# Design review: an antibody Fv against a bacterial putative pterin-4-alpha-carbinolamine dehydratase

This site poses a problem of mixed chemistry. On a mostly helical surface, alanines, a glycine, a leucine and a proline lie among glutamates, an aspartate, a lysine and an arginine. A binder has to cover the small nonpolar patches while leaving the charged groups either solvated or paired.

The target is a bacterial putative pterin-4-alpha-carbinolamine dehydratase: MANKLSNDEIQAGLRALPGWSLVEGRIEKVFSFGTYADGVAFAVKVAMAAEKADHHPDSLEILWGKVKVAYVTHSAGGVTKLDLEQAAKVDTLA

The starting Fv is: VH: EVQLVQSGAEVKKPGSSVKVSCKASGYTSTKYRASWVRQAPGQGLEWMGEIITIIDLTYYAQKFQGRVTITADESTSTAYMELSSLRSEDTAVYYCAREDLSSEPSITYWGQGTLVTVSS VL: NFMLTQPHSVSESPGKTVTISCTRSSGSIGSNDVQWYQQRPGSAPTTVIYRNNERPSGVPDRFSGSIDSSSNSASLTISGLKTEDEADYYCQSRDGSKVSSVFGGGTKLTVL

Folding the sequences together gives this model.
Amino acid sequence: MANKLSNDEIQAGLRALPGWSLVEGRIEKVFSFGTYADGVAFAVKVAMAAEKADHHPDSLEILWGKVKVAYVTHSAGGVTKLDLEQAAKVDTLA
Amino acid sequence: EVQLVQSGAEVKKPGSSVKVSCKASGYTSTKYRASWVRQAPGQGLEWMGEIITIIDLTYYAQKFQGRVTITADESTSTAYMELSSLRSEDTAVYYCAREDLSSEPSITYWGQGTLVTVSS
Amino acid sequence: NFMLTQPHSVSESPGKTVTISCTRSSGSIGSNDVQWYQQRPGSAPTTVIYRNNERPSGVPDRFSGSIDSSSNSASLTISGLKTEDEADYYCQSRDGSKVSSVFGGGTKLTVL
């Protein structure tokens, strides 16, 4: 299982992930879309990728013209390398 | 200052492969982005791909997908780029460019370049 | 990926000021930070501007960068031109959705 990262390790990972930030113990990003339907389609892609990876967002929120994605590894008690890897994958789906 | 040292120039035949190395001198950080950028004679800079060691992921430009492999050996602080099925238009200087992700600001430093000549 | 378009060449006299443009073809120039690299003849590139307008240690303050959302472009401005500024200049920005890097075509600066 992946180990909990230190704050310094998380920040180094986030420097490779534009738009992702550490918020209340989770890494999060908000994605913007011109229509609600495009946001829903993106969210479905994220959910399907999560099933394939067997690692799911802590939250996946469909908002008006926006989708918020958050990762943390509860079994590790914090953000892990797997969370950073999945965040990178989500960026390719937008 | 970080100093990046690349392997020496190579002359290759069409259809063969080349593997270029890029080592950080006196530098041991395992948290970096290593990008490979080539420059054909008289031409501009062309991004080929990168490895991000913190998340252990590689990304390739679509043009090179299937021909390029980028790896890193963290024990030696060395990144590698291998380009296969070489052809004459692959003649270029190949640069590594590394960004230290463990520090703020993350400034990109460049290796000296490696000339790869593809000729029959 | 989007394209970054630069003029092929610019020239100016020593002591004067030159501006090199870098126009993004799609999406906003402000979506990702812009870097500028200087490449002197026969040498590897070096960073002169990062994060749109910041200078690494050792880069003279006569080098400055800016972003203009109305023209969807970035600019490198070099004041007090010196002959050693004669080089090729490249802008660069990342494409977050492709997790890739995009370089402008480069601008040859001649100091006459």

HC and LC mark the binder's heavy and light chains, and residues without a chain label belong to the target. Numbering runs sequentially along each chain and follows no antibody scheme. All structures and binding outcomes here are computed predictions, not measurements.

In the starting model, HC K31 lies against E9 and A12, while HC I52, HC I54 and HC I55 cover A16, G13 and L84, respectively. HC L101 rests on A12 and R15, with a backbone hydrogen bond to the latter, and HC E104 forms a salt bridge with R15. Each step modifies the running best and is compared with it.

## The heavy-chain loops and the surroundings of R15

Step 1 pairs HC I54K with HC S106D. The isoleucine sits on G13, and the serine only grazes R15. The pair is predicted to be strongly deleterious and is dropped. No reliable pose emerges, so new contacts cannot be read. A lysine may be costly to bury against glycine, which offers no countercharge, but the two swaps are not separated.

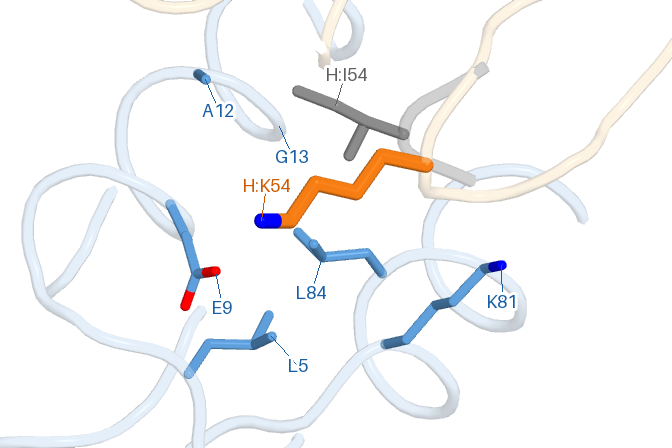
HC I54K, overlaid on the earlier pose near target E9, A12, G13 and L84, with the old side chain gray, the new one orange and target residues blue. The close-ups each come from a single predicted structure, whose polar contacts are dashed; the text goes by what most predictions agree on, which may be fewer bonds.

Step 2 makes HC E104D and HC S106Q, changing the salt-bridge partner of R15 and the serine at its edge. The result is predicted to be neutral, and the start remains the running best. The aspartate keeps the salt bridge, the glutamine leans on R15, and HC S102 gains a backbone hydrogen bond to it. A shorter acid seems tolerable here, though the added contacts bring no net gain.

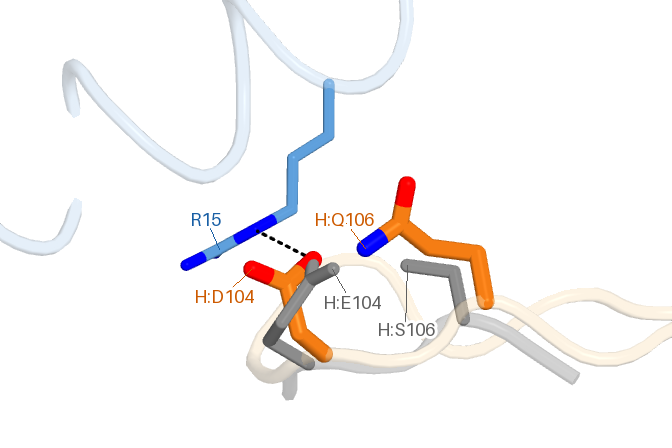
HC E104D and HC S106Q beside target R15.

Step 3 combines HC S106D with LC V99D, at positions that lightly touch R15 and T92, respectively. Computed binding goes down sharply, and the Fv can no longer be placed with confidence. An acid at LC 99 might be repelled by nearby D91. HC S106D is also suspect, since it is shared with step 1, although it is never tested alone.

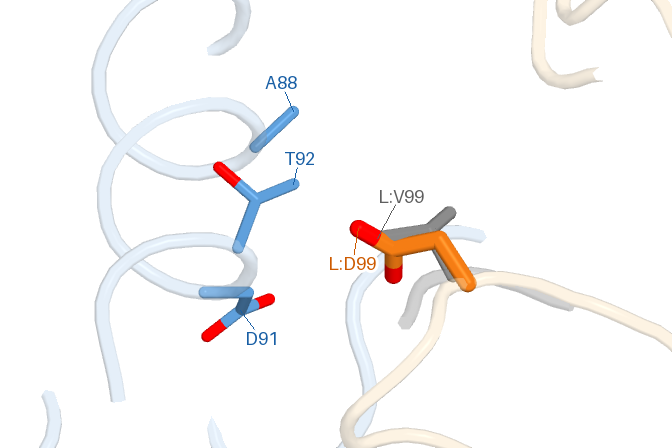
LC V99D near target A88, D91 and T92.

In step 4, HC R33V replaces an arginine that skims R15 and A16, and HC I55H replaces the isoleucine covering L84. The modelled interaction gets much weaker, with no dependable pose. Histidine is probably a poorer partner for leucine than isoleucine is, and the arginine may support the binder's loops in ways its sparse target contacts do not show.

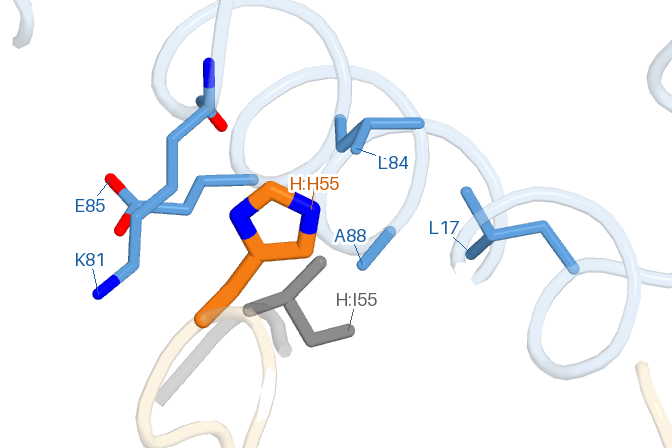
HC I55H, overlaid on the earlier pose near target K81, L84, E85 and A88.

Step 5 brings HC L101V and HC S103K into CDR-H3. The leucine engages A12 and R15, whereas the serine hardly reaches R15. Together the swaps are predicted to be very harmful, and the binding geometry becomes uncertain. Valine may be too short to fill the leucine's place, and lysine would put a positive charge near the target's arginine.

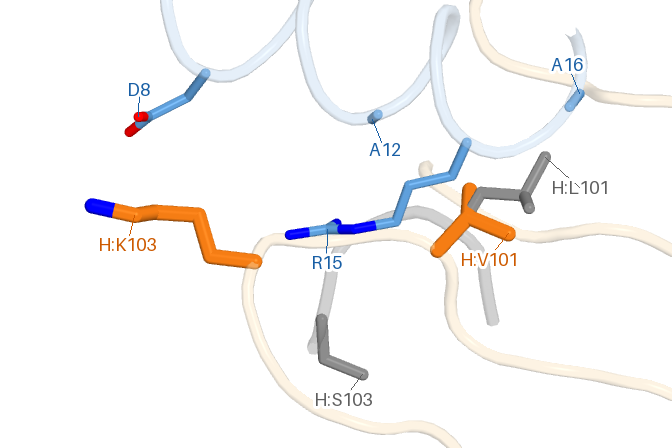
HC L101V and HC S103K with target A12, R15 and A16.

Step 6 tries HC E104N, at the salt bridge to R15, with LC N32F, at a faint contact with P18. Computed binding goes far down, leaving no trustworthy pose. Asparagine resembles in size the aspartate tolerated in step 2, so loss of the charge is a plausible cause. The bulky phenylalanine could also contribute.

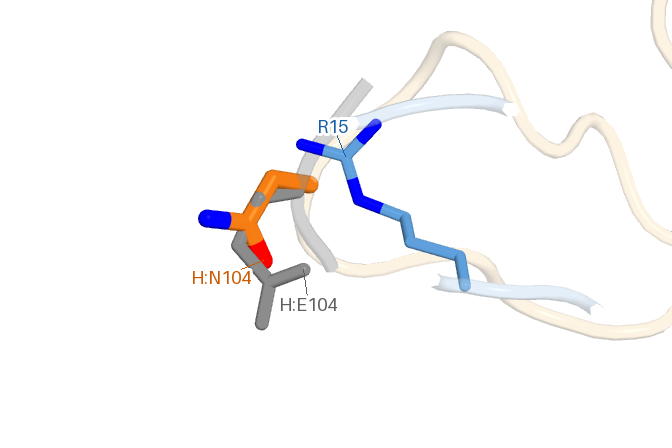
HC E104N beside target R15.

Step 7 consists of HC I54V, over G13, and HC T108E, where the threonine has no stable target contact. This is predicted to be harmful, though less so than the earlier losses, and the start is still the running best. The pose is again unresolved. Valine may fall short of the glycine surface, or the new acid may disturb CDR-H3.

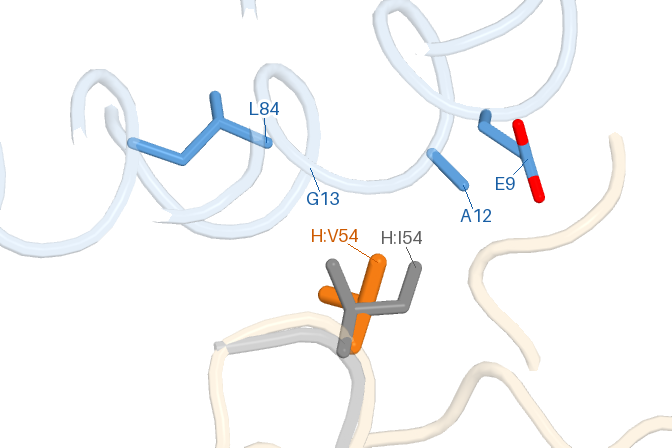
HC I54V near target E9, A12, G13 and L84.

## The flanks at P18 and E9

Step 8 introduces LC N32L and LC G96L, where the old residues just brush P18 and D91, respectively. The modelled interaction gets stronger, and both swaps enter the running best. Both leucines lie against P18, whose nonpolar ring plausibly suits aliphatic partners. Neither can be credited alone, and in later models LC L96 rests on D91 instead, so its exact partner is less certain.

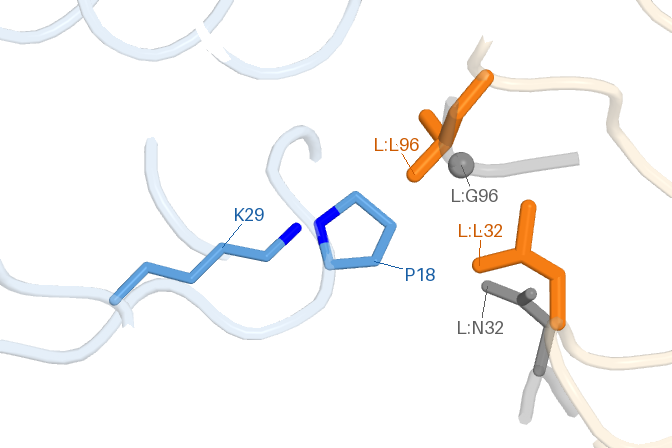
LC G96L and LC N32L with target P18 and K29.

Step 9 joins HC K31Y to LC G30S. In the running best, the lysine only grazes A12, and the glycine makes no lasting contact. The pair is predicted to be beneficial, and both are carried forward. The tyrosine covers E9 and A12 and hydrogen-bonds to E9, while the serine still has no steady partner. A ring with a polar tip seems well matched to this half-polar patch, although an indirect effect of the serine cannot be excluded.

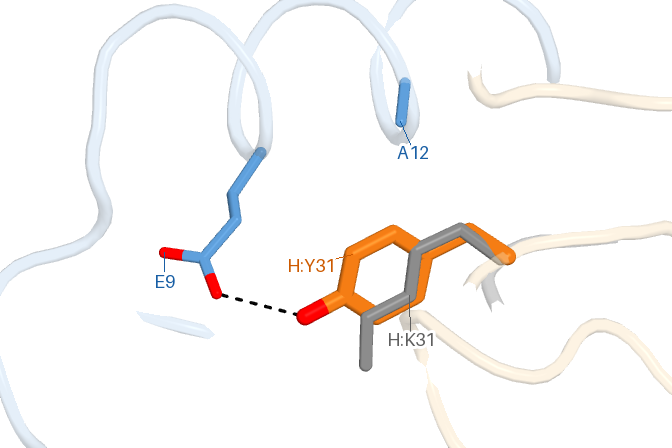
HC K31Y beside target E9 and A12.

## CDR-H3 and the loops around it

Step 10 makes HC Y59K and HC S103G, at marginal contacts with A88 and R15, respectively. Computed binding goes down steeply, and no pose is convincing. Such light contacts do not explain so large a loss. Glycine might loosen CDR-H3, or the tyrosine might help organize the neighboring loops.

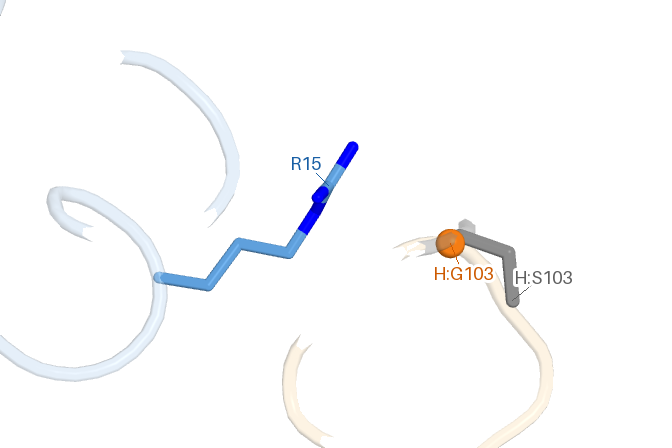
HC S103G near target R15.

Step 11 couples HC Y31F with HC S103M. The tyrosine covers E9 and A12 and hydrogen-bonds to E9, and the serine skims R15. The combination is predicted to be deleterious and is not kept. Phenylalanine preserves the packing but loses the hydrogen bond. Meanwhile, HC M103 gains a backbone hydrogen bond to R15, and HC I54 reaches A12. A loss despite these additions suggests that the tyrosine hydroxyl matters, though methionine may carry its own cost.

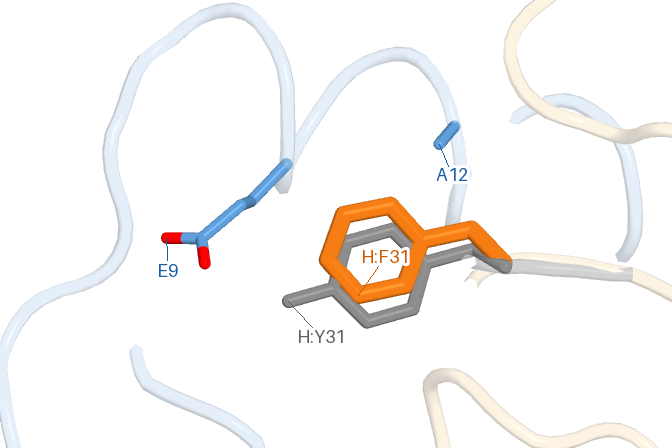
HC Y31F with target E9 and A12.

Step 12 applies HC L101I and LC L96Q. At this point HC L101 spans A12, R15 and A16 and retains its backbone hydrogen bond, while LC L96 rests on D91. The modelled interaction gets far weaker, and the complex has no reliable arrangement. As with valine in step 5, a side chain branched next to the backbone may fit poorly at HC 101. Both tests include a second swap, however, and here the polar glutamine could share the blame.

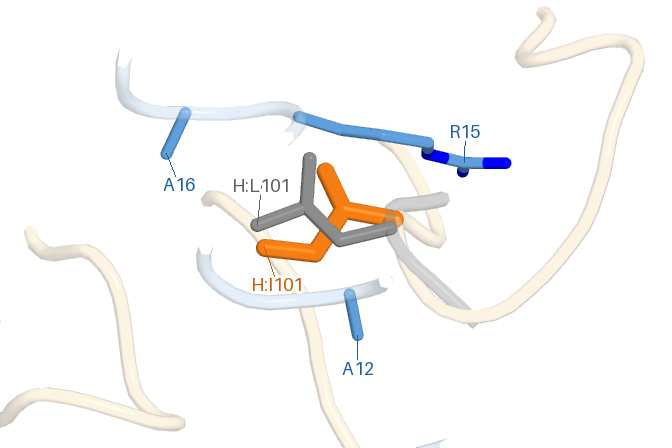
HC L101I beside target A12, R15 and A16.

Step 13 restores two starting residues through HC Y31K and LC L96G, replacing the tyrosine on E9 and A12 and the leucine on D91. The reversal is predicted to be strongly harmful. Lysine still touches E9 but loses both the hydrogen bond and A12, and glycine scarcely reaches D91. At least one of the two larger side chains therefore appears important, and an opposite charge near E9 does not make up for their removal.

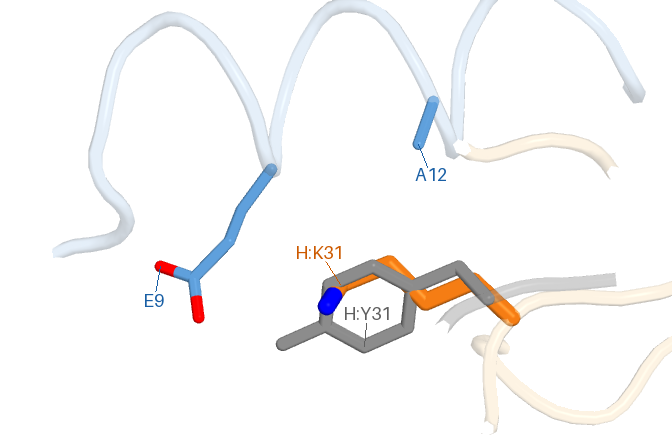
HC Y31K near target E9 and A12.

Step 14 places aromatics at two serines on the fringe of R15, with HC S103W and HC S106Y. Computed binding goes down by a wide margin. The tyrosine lies against R15 and hydrogen-bonds to it, but the tryptophan finds no stable partner. Elsewhere, HC E104 loses its salt bridge, HC L101 leaves A16, and LC L32 leaves P18. The added bulk probably shifts the interface, trading established contacts for a local gain.

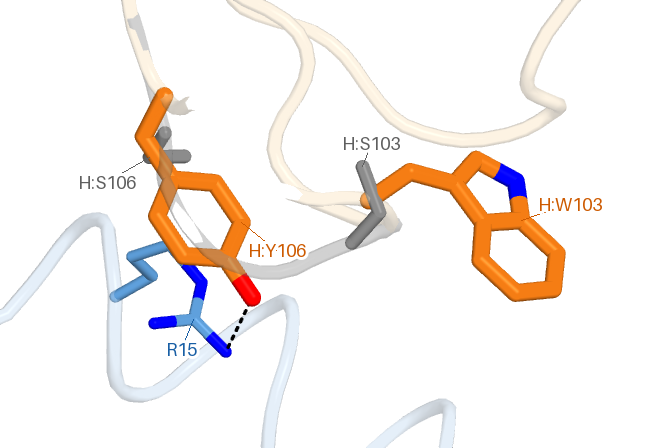
HC S106Y and HC S103W around target R15.

## CDR-L3 at D91 and T92

Step 15 makes LC S97T and LC K98P. The serine brushes D91 and T92, and the lysine has no consistent contact. The swaps are predicted to be helpful, and both are kept. Threonine settles against T92, while proline forms no steady contact. The extra methyl group may improve packing and proline may stiffen the loop, but their contributions are not isolated.

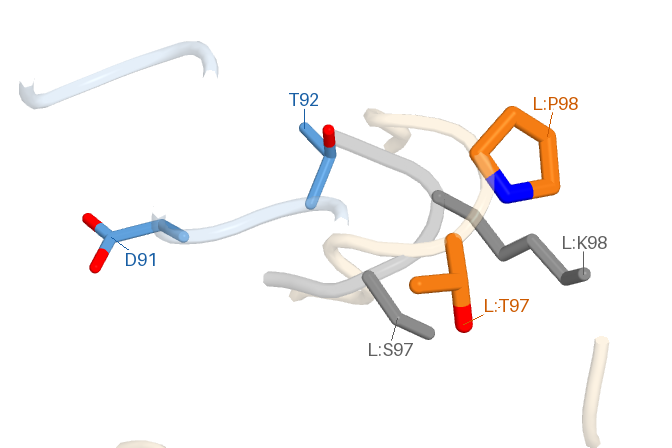
LC S97T and LC K98P near target D91 and T92.

## The whole interface

The overall best design carries HC K31Y, LC G30S, LC N32L, LC G96L, LC S97T and LC K98P. Its modelled interaction is much stronger than that of the start, and its interface is predicted with confidence.

Its sequence is: VH: EVQLVQSGAEVKKPGSSVKVSCKASGYTSTYYRASWVRQAPGQGLEWMGEIITIIDLTYYAQKFQGRVTITADESTSTAYMELSSLRSEDTAVYYCAREDLSSEPSITYWGQGTLVTVSS VL: NFMLTQPHSVSESPGKTVTISCTRSSGSISSLDVQWYQQRPGSAPTTVIYRNNERPSGVPDRFSGSIDSSSNSASLTISGLKTEDEADYYCQSRDLTPVSSVFGGGTKLTVL

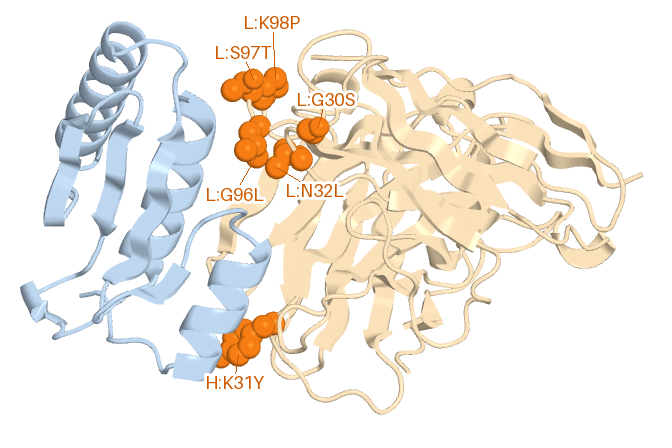
The final complex, with the target pale blue, the binder pale orange and side chains that differ from the start as orange spheres.

The predictions favor keeping the heavy-chain center and extending the contacts around it, with the caveat that every swap is tested in a pair. At the center, they favor leucine at HC 101 against A12, R15 and A16, an acid at HC 104 for R15, and isoleucines at HC 54 and HC 55 over G13 and L84. Serine remains the choice at HC 103, where the final model shows a backbone hydrogen bond to R15. That model also has HC D56 salt-bridged to K81 and HC L57 against E85, though neither position is varied.

Around the center, the predictions favor tyrosine at HC 31 for E9 and A12, leucines at LC 32 and LC 96 for P18 and D91, and threonine at LC 97 for T92, followed by proline. They disfavor designs that put charged or polar groups at the nonpolar contacts, shorten or rebranch the central aliphatic side chains, remove the acid that pairs with R15, or crowd that arginine with large aromatics.